# Mutating an antibody Fv against a Flavobacteriaceae carrier domain

A helical methionine, surrounded in the starting model by aromatic side chains of the antibody, marked the site on this target, a carrier domain-containing protein from Flavobacteriaceae.

Target sequence: MFSFFENKKEKESSSSNEKSSLDIVKELVLRINEDIDTDKIKPEELLENLGLDSIKFMDILLSLEDILGMELEYFIEEIELSEIVRVEDLVNTIDKLKS

Starting Fv: VH: QVQLQQPGTELVKPGASVKLSCKASGYEFTYFYMHWVKQRPGQGLEWIGHIFPYFGKTNYNEKFKRMATLTVDKSSSTAYMQLSSLTSEDSAVYYCARRGLFSVGSDAYWGQGTSVTVSS VL: EIQMTQTTSSLSASLGDRVTISCRASQDINRLLNWYQQKPDGTVKLLIYYASLLNSGVPSRFSGSGSGTDYSLTISNLEQEDIATYFCQQLKSTPRTFGGGTKLEIK

Modelled complex:
């Protein structure tokens, strides 16, 4: 592990403490379910129990274009959407797309 | 109400092509995958491929890639599958089925299927 | 790529019985598995998604279980309307392969 990579990781971690992938998911869930307690947004929780459906999920993917600086058409090909069921799956997907 | 309407039957000569339709209503057509599935008489189900109408992007089972072409018409909310160079082995019922991007649960709706007969 | 096996191709049972239909994947599919019912007229309906979640409007006598490579559909208190062929499908990867089906008949 290079020191340079650790510095980038620390800088991104410091910057992304406000924009970690979990924080991004919480923000997106709150946009579609404003009444939800953020304590219910746990990695093991099923996304559908948080109020997500396919229409809202499409809206989330479109929102990610600005957040990630990537066009949906390209990153939708890079992920296996059928594997995204729980909060942690979406978090991991966003982590992969950031790298 | 979500509905996927398919014609009941198609008669086709060997070597010809057929274009099967699947008219969708009652939902946002471009937000859901449309899948196509083959079933020969007395046989199991085979996944042919899917199309995402928002971008027109397709994914095919390699077994069907040389003979099936999936398209959509967004203005009429209609999905199409063209089958080319048909043989008697292609006589089957062909289903369209909606599936969501996210959860596969309540998003899965099937058409009634089109019975294609390739008569020689 | 991923092969789905339903070793029992047909099954005969009596009204009121409890039946279990098995489905095995050639590799771990992480519960990404659906169960479908195909009636004799060809009508197909989703019963179970994500291995164990009951689709809306499906009677509670249907249940699903399993993980990894081994999955099952259980029908309790069998009714005449349950005469159908039952298919599993994996959603882990493309192609989205189906099991060969299990035809259920009532004695």
């Amino acid at each position: 592990m290079f020191s340079f990579f650790e510095n980038k990781k620390e800088k991104e971690s410091s910057s992304s403490n406000e924009k970690s992938s979990l924080d991004i998911v919480k923000e997106l869930v709150l946009r579609i379910n404003e009444d939800i307690d953020t304590d219910k947004i746990k990695p093991e929780e099923l996304l559908e129990n948080l109020g997500l459906d396919s229409i809202k999920f499409m809206d989330i993917l479109l929102s990610l274009e600005d957040i990630l600086g990537m066009e949906l058409e390209y990153f939708i090909e890079e992920i296996e959407l059928s594997e995204i069921v729980r909060v942690e799956d979406l978090v991991n997907t966003i982590d992969k797309l950031k790298s | 109400q979500v509905q996927l309407q398919q014609p009941g039957t198609e008669l086709v000569k060997p070597g010809a092509s057929v274009k099967l339709s699947c008219k969708a209503s009652g939902y946002e057509f471009t937000y859901f995958y449309m899948h196509w599935v083959k079933q020969r008489p007395g046989q199991g189900l085979e996944w042919i491929g899917h199309i995402f109408p928002y971008f027109g992007k397709t994914n095919y089972n390699e077994k069907f890639k040389r003979m099936a072409t999936l398209t959509v018409d967004k203005s009429s909310s209609t999905a199409y599958m063209q089958l080319s160079s048909l043989t008697s082995e292609d006589s089957a019922v062909y289903y369209c089925a909606r599936r969501g991007l996210f959860s596969v649960g309540s998003d899965a709706y099937w058409g009634q299927g089109t019975s294609v007969t390739v008569s020689s | 790529e991923i092969q789905m096996t339903q070793t029992t191709s047909s099954l005969s049972a009596s009204l009121g019985d409890r039946v279990t239909i098995s489905c095995r994947a050639s590799q771990d599919i992480n519960r990404l598995l659906n169960w479908y019912q195909q009636k004799p007229d060809g009508t197909v309906k989703l019963l179970i998604y994500y291995a164990s979640l009951l689709n809306s409007g499906v009677p509670s006598r249907f249940s699903g279980s399993g993980s990894g490579t081994d999955y099952s559909l259980t029908i309790s208190n069998l009714e005449q309307e349950d005469i159908a062929t039952y298919f599993c499908q994996q959603l882990k990867s493309t192609p989205r392969t189906f099991g060969g089906g299990t035809k259920l008949e009532i004695k």

All structures were predicted, and every effect on binding was estimated from those models rather than measured. Numbering is sequential along each chain, not by an antibody scheme.

That methionine, target Met58, belonged to a hydrophobic patch with Ile55 and Phe57, covered by the heavy-chain loops. The light chain met a more polar surface that included target Glu48, Ser82 and Glu83. Each trial was made on the baseline, the best design up to that point.

## Trial 1: heavy-chain Y54D

Heavy-chain Tyr54 in CDR-H2 lay against target Met58. With aspartate there, the design scored far below the baseline. No reliable complex emerged, plausibly because a short, charged side chain is a poor partner for methionine.

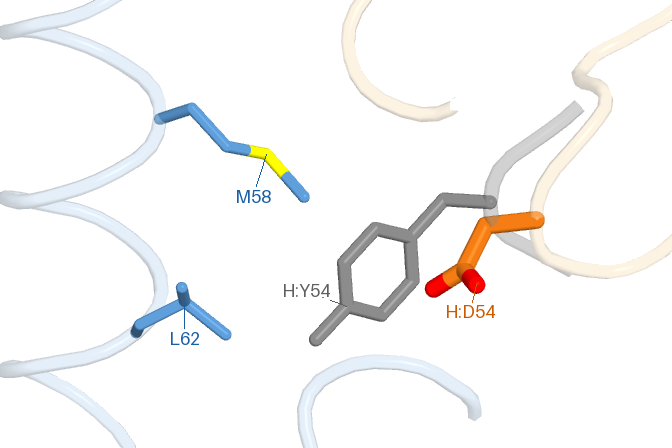
Heavy-chain Y54D near target Met58 and Leu62, with the old side chain gray, the new one orange and target residues blue. In every panel, a dashed line is a polar contact in that particular model; the text follows the consensus of the predictions, so the two can differ.

## Trial 2: heavy-chain D107H

Histidine replaced heavy-chain Asp107, a CDR-H3 residue hydrogen-bonded to target Ser54. The calculation disfavored the mutation. Histidine made no consistent contact, and a new hydrogen bond from light-chain Arg96 to target Ser82 apparently did not repay the loss.

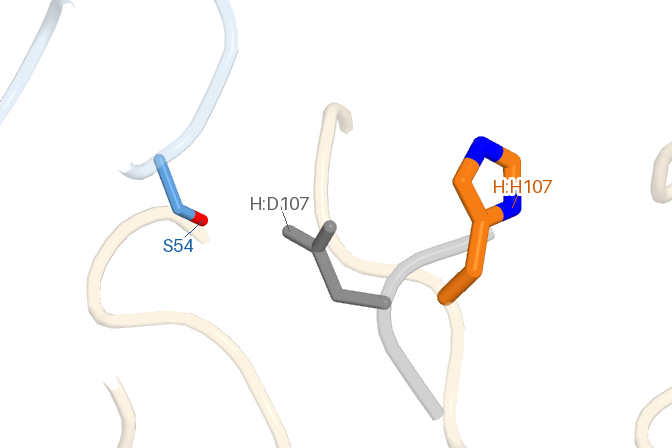
Heavy-chain D107H beside target Ser54.

## Trial 3: heavy-chain Y54F and light-chain L32F

Phenylalanine replaced both heavy-chain Tyr54, on target Met58, and light-chain Leu32, which touched target Ser82 and Glu83 from CDR-L1. The pair was predicted to impair binding. Both rings kept the old contacts and light-chain Phe32 added target Val85, but light-chain Tyr50 lost target Leu46. Either the missing hydroxyl or the added bulk could have been responsible.

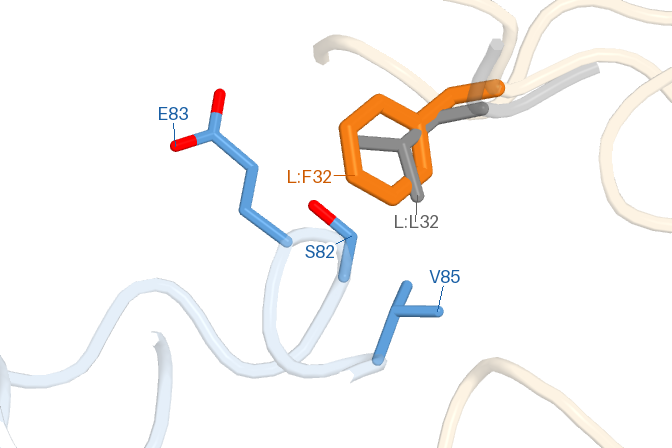
Light-chain L32F with target Ser82, Glu83 and Val85.

## Trial 4: heavy-chain L101Y

Heavy-chain Leu101 in CDR-H3, nestled against target Phe57 and Met58, became tyrosine. This was strongly disfavored. The Fv could not be placed with confidence, suggesting that this hydrophobic spot did not accommodate a larger ring with a polar tip.

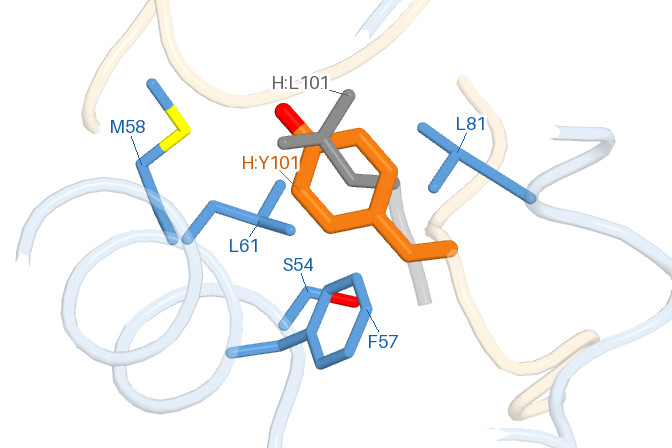
Heavy-chain L101Y among target Phe57, Met58, Leu61 and Leu81.

## Trial 5: heavy-chain F32H

Heavy-chain Phe32 in CDR-H1 touched target Ser54 and Ile55. Histidine scored about level with the baseline and was not kept. It retained only Ser54, while light-chain packing was gained at target Leu46 and trimmed at Ser82 and Glu83. Another flat ring seemed an adequate substitute.

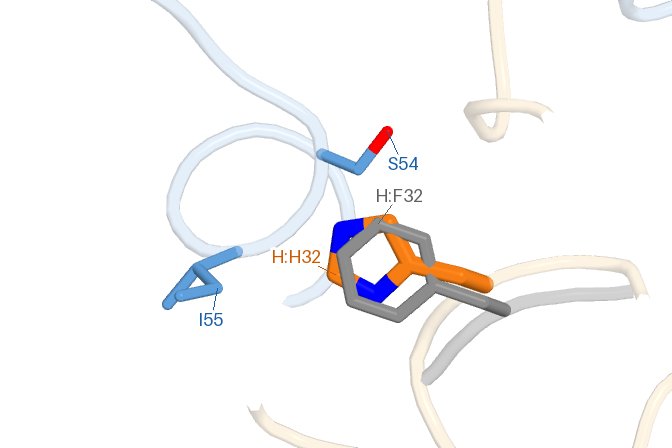
Heavy-chain F32H beside target Ser54 and Ile55.

## Trial 6: heavy-chain Y31Q

Glutamine took the place of heavy-chain Tyr31, which covered target Ile55 and Met58 from CDR-H1. The mutation was predicted to impair binding severely. The model settled on no dependable arrangement, probably because a flexible amide could not cover those nonpolar side chains as the ring had.

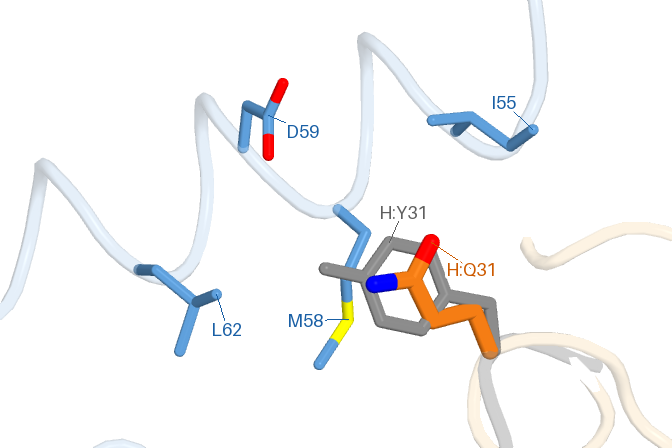
Heavy-chain Y31Q near target Ile55, Met58, Asp59 and Leu62.

## Trial 7: heavy-chain F102A

Heavy-chain Phe102 in CDR-H3 reached target Leu47, Leu52, Asp53 and Phe57. Cutting it back to alanine put the design far below the baseline. The binding mode became uncertain, as would be expected if the ring anchored the loop.

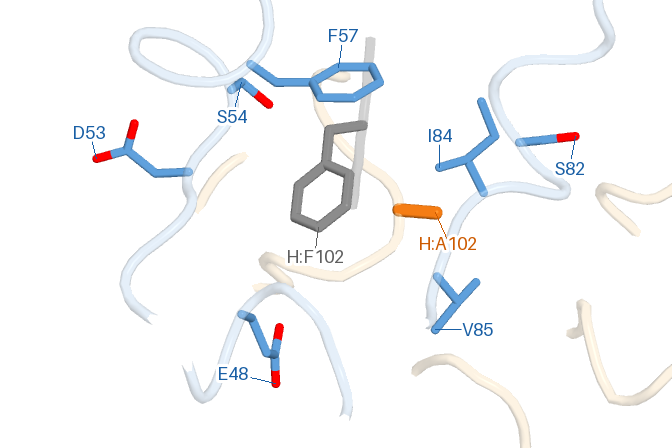
Heavy-chain F102A, overlaid on the earlier design's pose, near target Asp53, Phe57 and Ile84.

## Trial 8: light-chain L91F

Light-chain Leu91 in CDR-L3, whose backbone hydrogen-bonded to target Ser82, became phenylalanine. Predicted binding was essentially unchanged, and leucine stayed. The bond survived and the ring leaned on Ser82, with small gains and losses in nearby packing. A main-chain contact presumably depended little on the side chain.

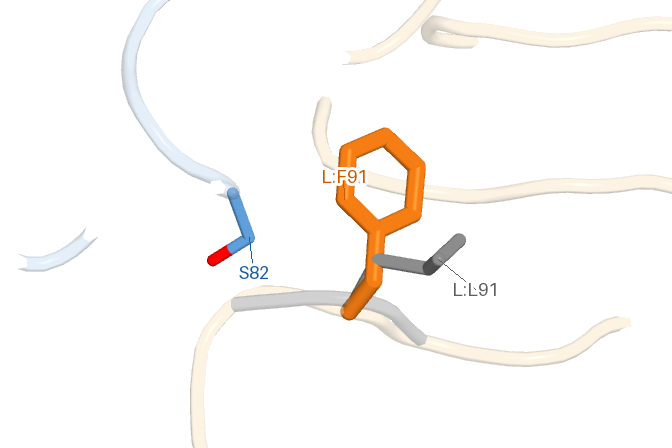
Light-chain L91F beside target Ser82.

## Trial 9: light-chain Y49W

Light-chain Tyr49, a framework residue, lay against target Glu48 and hydrogen-bonded to it. Tryptophan scored above the baseline and was carried forward. The indole kept the packing without the bond, and light-chain Leu32 lost target Ser82. However, heavy-chain Phe55 gained target Ile76, heavy-chain Leu101 gained target Ser54, and heavy-chain Ser103 formed a backbone-to-backbone hydrogen bond with target Ile84. The larger ring may have helped by reseating the Fv.

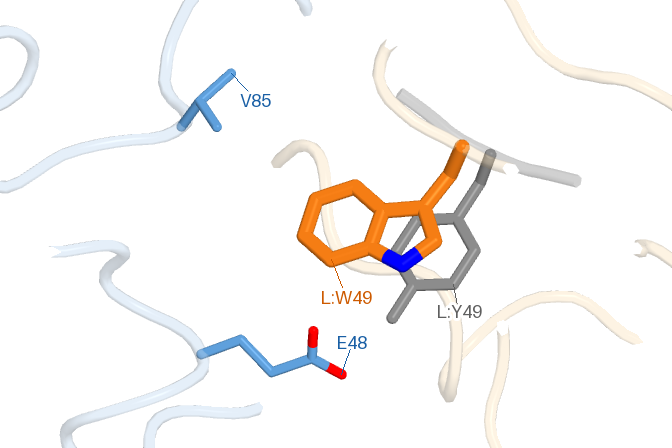
Light-chain Y49W with target Glu48 and Val85.

## Trial 10: heavy-chain F102L and light-chain L53K

Heavy-chain Phe102, by now also touching target Ile84, became leucine, while light-chain Leu53 in CDR-L2, resting on target Leu46, became lysine. Together they were disfavored. The new leucine reached only target Phe57, the lysine merely grazed target Leu46 and Asn49, and CDR-H3 lost hydrogen bonds to the target backbone at Ser54 and Ile84. An underfilled pocket would agree with the alanine result, although the lysine may have contributed.

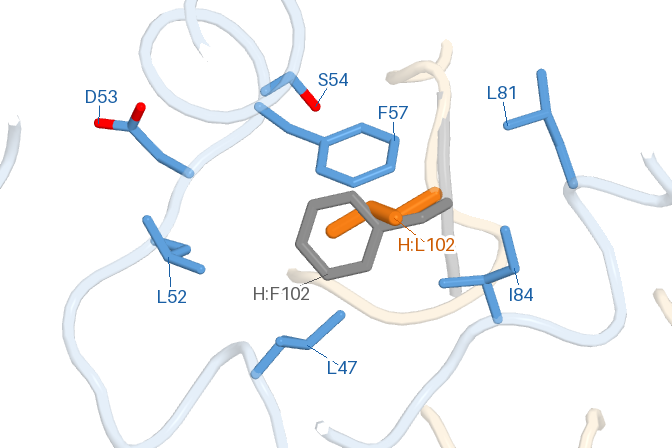
Heavy-chain F102L among target Leu47, Leu52, Phe57 and Ile84.

## Trial 11: heavy-chain S103E and D107Y

In CDR-H3, heavy-chain Ser103 hydrogen-bonded to the target backbone at Ser82 and Ile84, and heavy-chain Asp107 to target Ser54. Changing them to glutamate and tyrosine was predicted to impair binding greatly. No trustworthy complex resulted. Larger side chains may have disrupted these close polar contacts, but the two effects could not be separated.

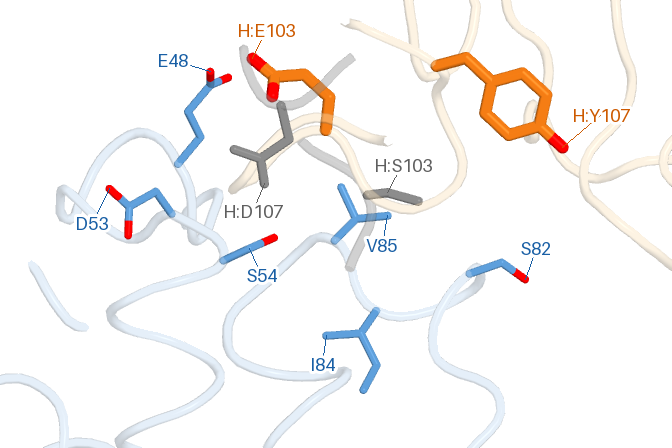
Heavy-chain S103E and D107Y, overlaid on the earlier design's pose, near target Ser54, Ser82 and Ile84.

## Trial 12: heavy-chain K57Y and light-chain R96T

Heavy-chain Lys57 in CDR-H2, salt-bridged to target Glu77, became tyrosine. Light-chain Arg96 in CDR-L3, by then only brushing target Ser82, became threonine. The calculation favored the pair, which entered the baseline. The tyrosine lay along target Glu73, Ile76 and Glu77 and hydrogen-bonded to both the side chain and backbone of Glu73, while the threonine made no lasting contact. The ring's broader footprint is a plausible explanation, but neither mutation was tested alone.

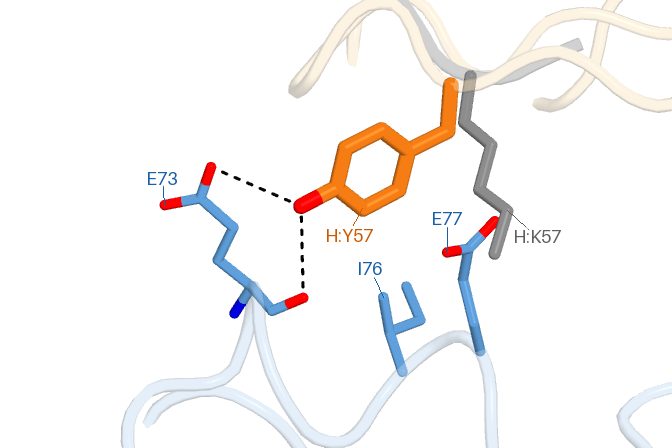
Heavy-chain K57Y with target Glu73, Ile76 and Glu77.

## Trial 13: heavy-chain F32H

Heavy-chain Phe32, still against target Ser54 and Ile55, was changed to histidine in the updated baseline. The calculation had no real preference, so phenylalanine remained. Histidine again held only Ser54, and heavy-chain Leu101 picked up target Leu61. Reaching Ile55 from this position appeared dispensable.

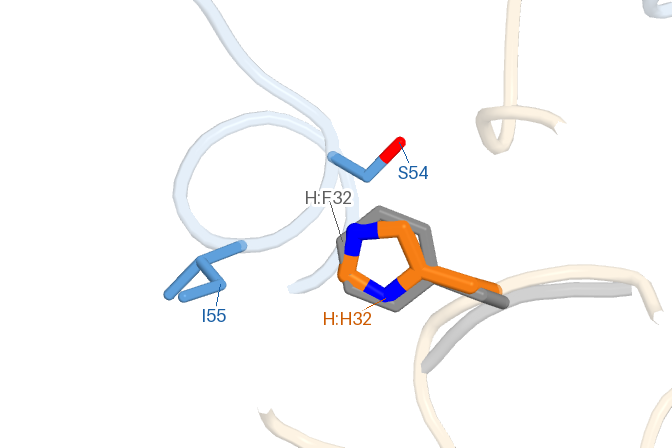
Heavy-chain F32H with target Ser54 and Ile55.

## Trial 14: heavy-chain S103N

Asparagine replaced heavy-chain Ser103, the partner of the target backbone at Ser82 and Ile84. It was predicted to improve binding and was kept. Both hydrogen bonds persisted and the residue added packing against target Ser82 and Val85, although heavy-chain Phe32 lost target Ile55. A modestly larger, neutral side chain probably filled spare room without disturbing the loop.

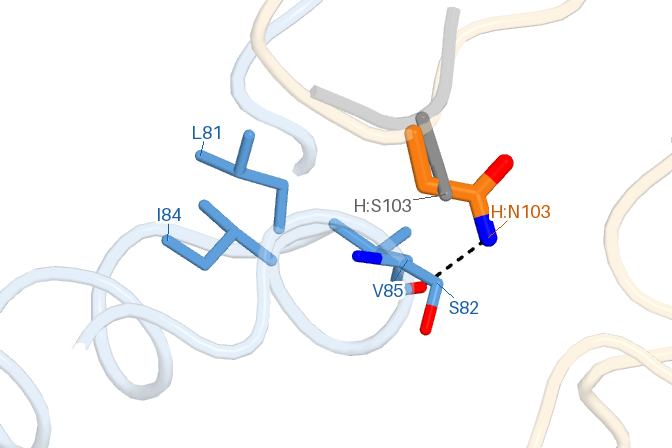
Heavy-chain S103N beside target Ser82, Ile84 and Val85.

## Trial 15: heavy-chain F32I

Heavy-chain Phe32, now touching only target Ser54, became isoleucine. The variant scored far below the baseline. Yet isoleucine contacted both Ser54 and Ile55, and heavy-chain Asp107 gained a hydrogen bond to the target backbone at Ser54, so the contacts did not explain the result. Since histidine was tolerated, CDR-H1 may need a flat ring here rather than a β-branched side chain.

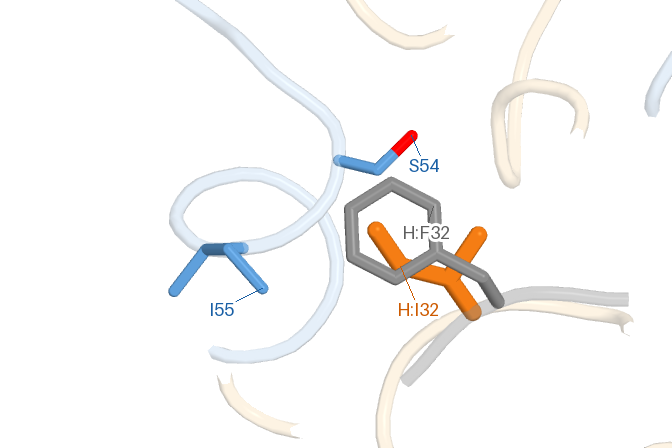
Heavy-chain F32I beside target Ser54 and Ile55.

## The final design and what the target favored

The best design came from trial 14 and carried heavy-chain K57Y and S103N with light-chain Y49W and R96T. It scored far above the start, with a confidently predicted interface.

Final Fv: VH: QVQLQQPGTELVKPGASVKLSCKASGYEFTYFYMHWVKQRPGQGLEWIGHIFPYFGYTNYNEKFKRMATLTVDKSSSTAYMQLSSLTSEDSAVYYCARRGLFNVGSDAYWGQGTSVTVSS VL: EIQMTQTTSSLSASLGDRVTISCRASQDINRLLNWYQQKPDGTVKLLIWYASLLNSGVPSRFSGSGSGTDYSLTISNLEQEDIATYFCQQLKSTPTTFGGGTKLEIK

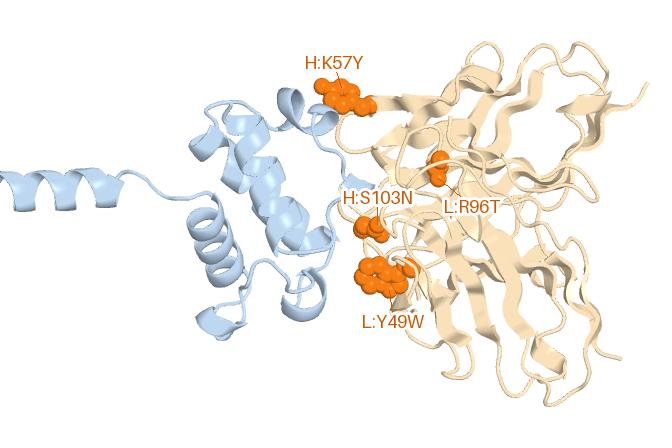
The whole final complex, with the target pale blue, the Fv pale orange and the mutated side chains as orange spheres.

The predictions favored well-fitted hydrophobic cover at the center: heavy-chain Tyr31 and Tyr54 over target Met58, heavy-chain Leu101 against target Phe57, and heavy-chain Phe102 reaching target Leu47, Leu52 and Ile84. Heavy-chain position 32 did best with a flat ring, either phenylalanine or histidine.

Around that center they favored compact hydrogen-bonding residues, namely heavy-chain Asp107 at target Ser54 and heavy-chain Asn103 along the target backbone at Ser82 and Ile84. The acidic edges accepted broad aromatics: light-chain Trp49 on target Glu48 and, alongside light-chain R96T, heavy-chain Tyr57 on target Glu73 and Glu77.

The heavy-chain changes to avoid, by these calculations, were trading the rings at 31 and 54 for nonaromatic polar side chains, shrinking Phe102, enlarging Leu101 to tyrosine, putting isoleucine at 32 and replacing Asp107 with a ring.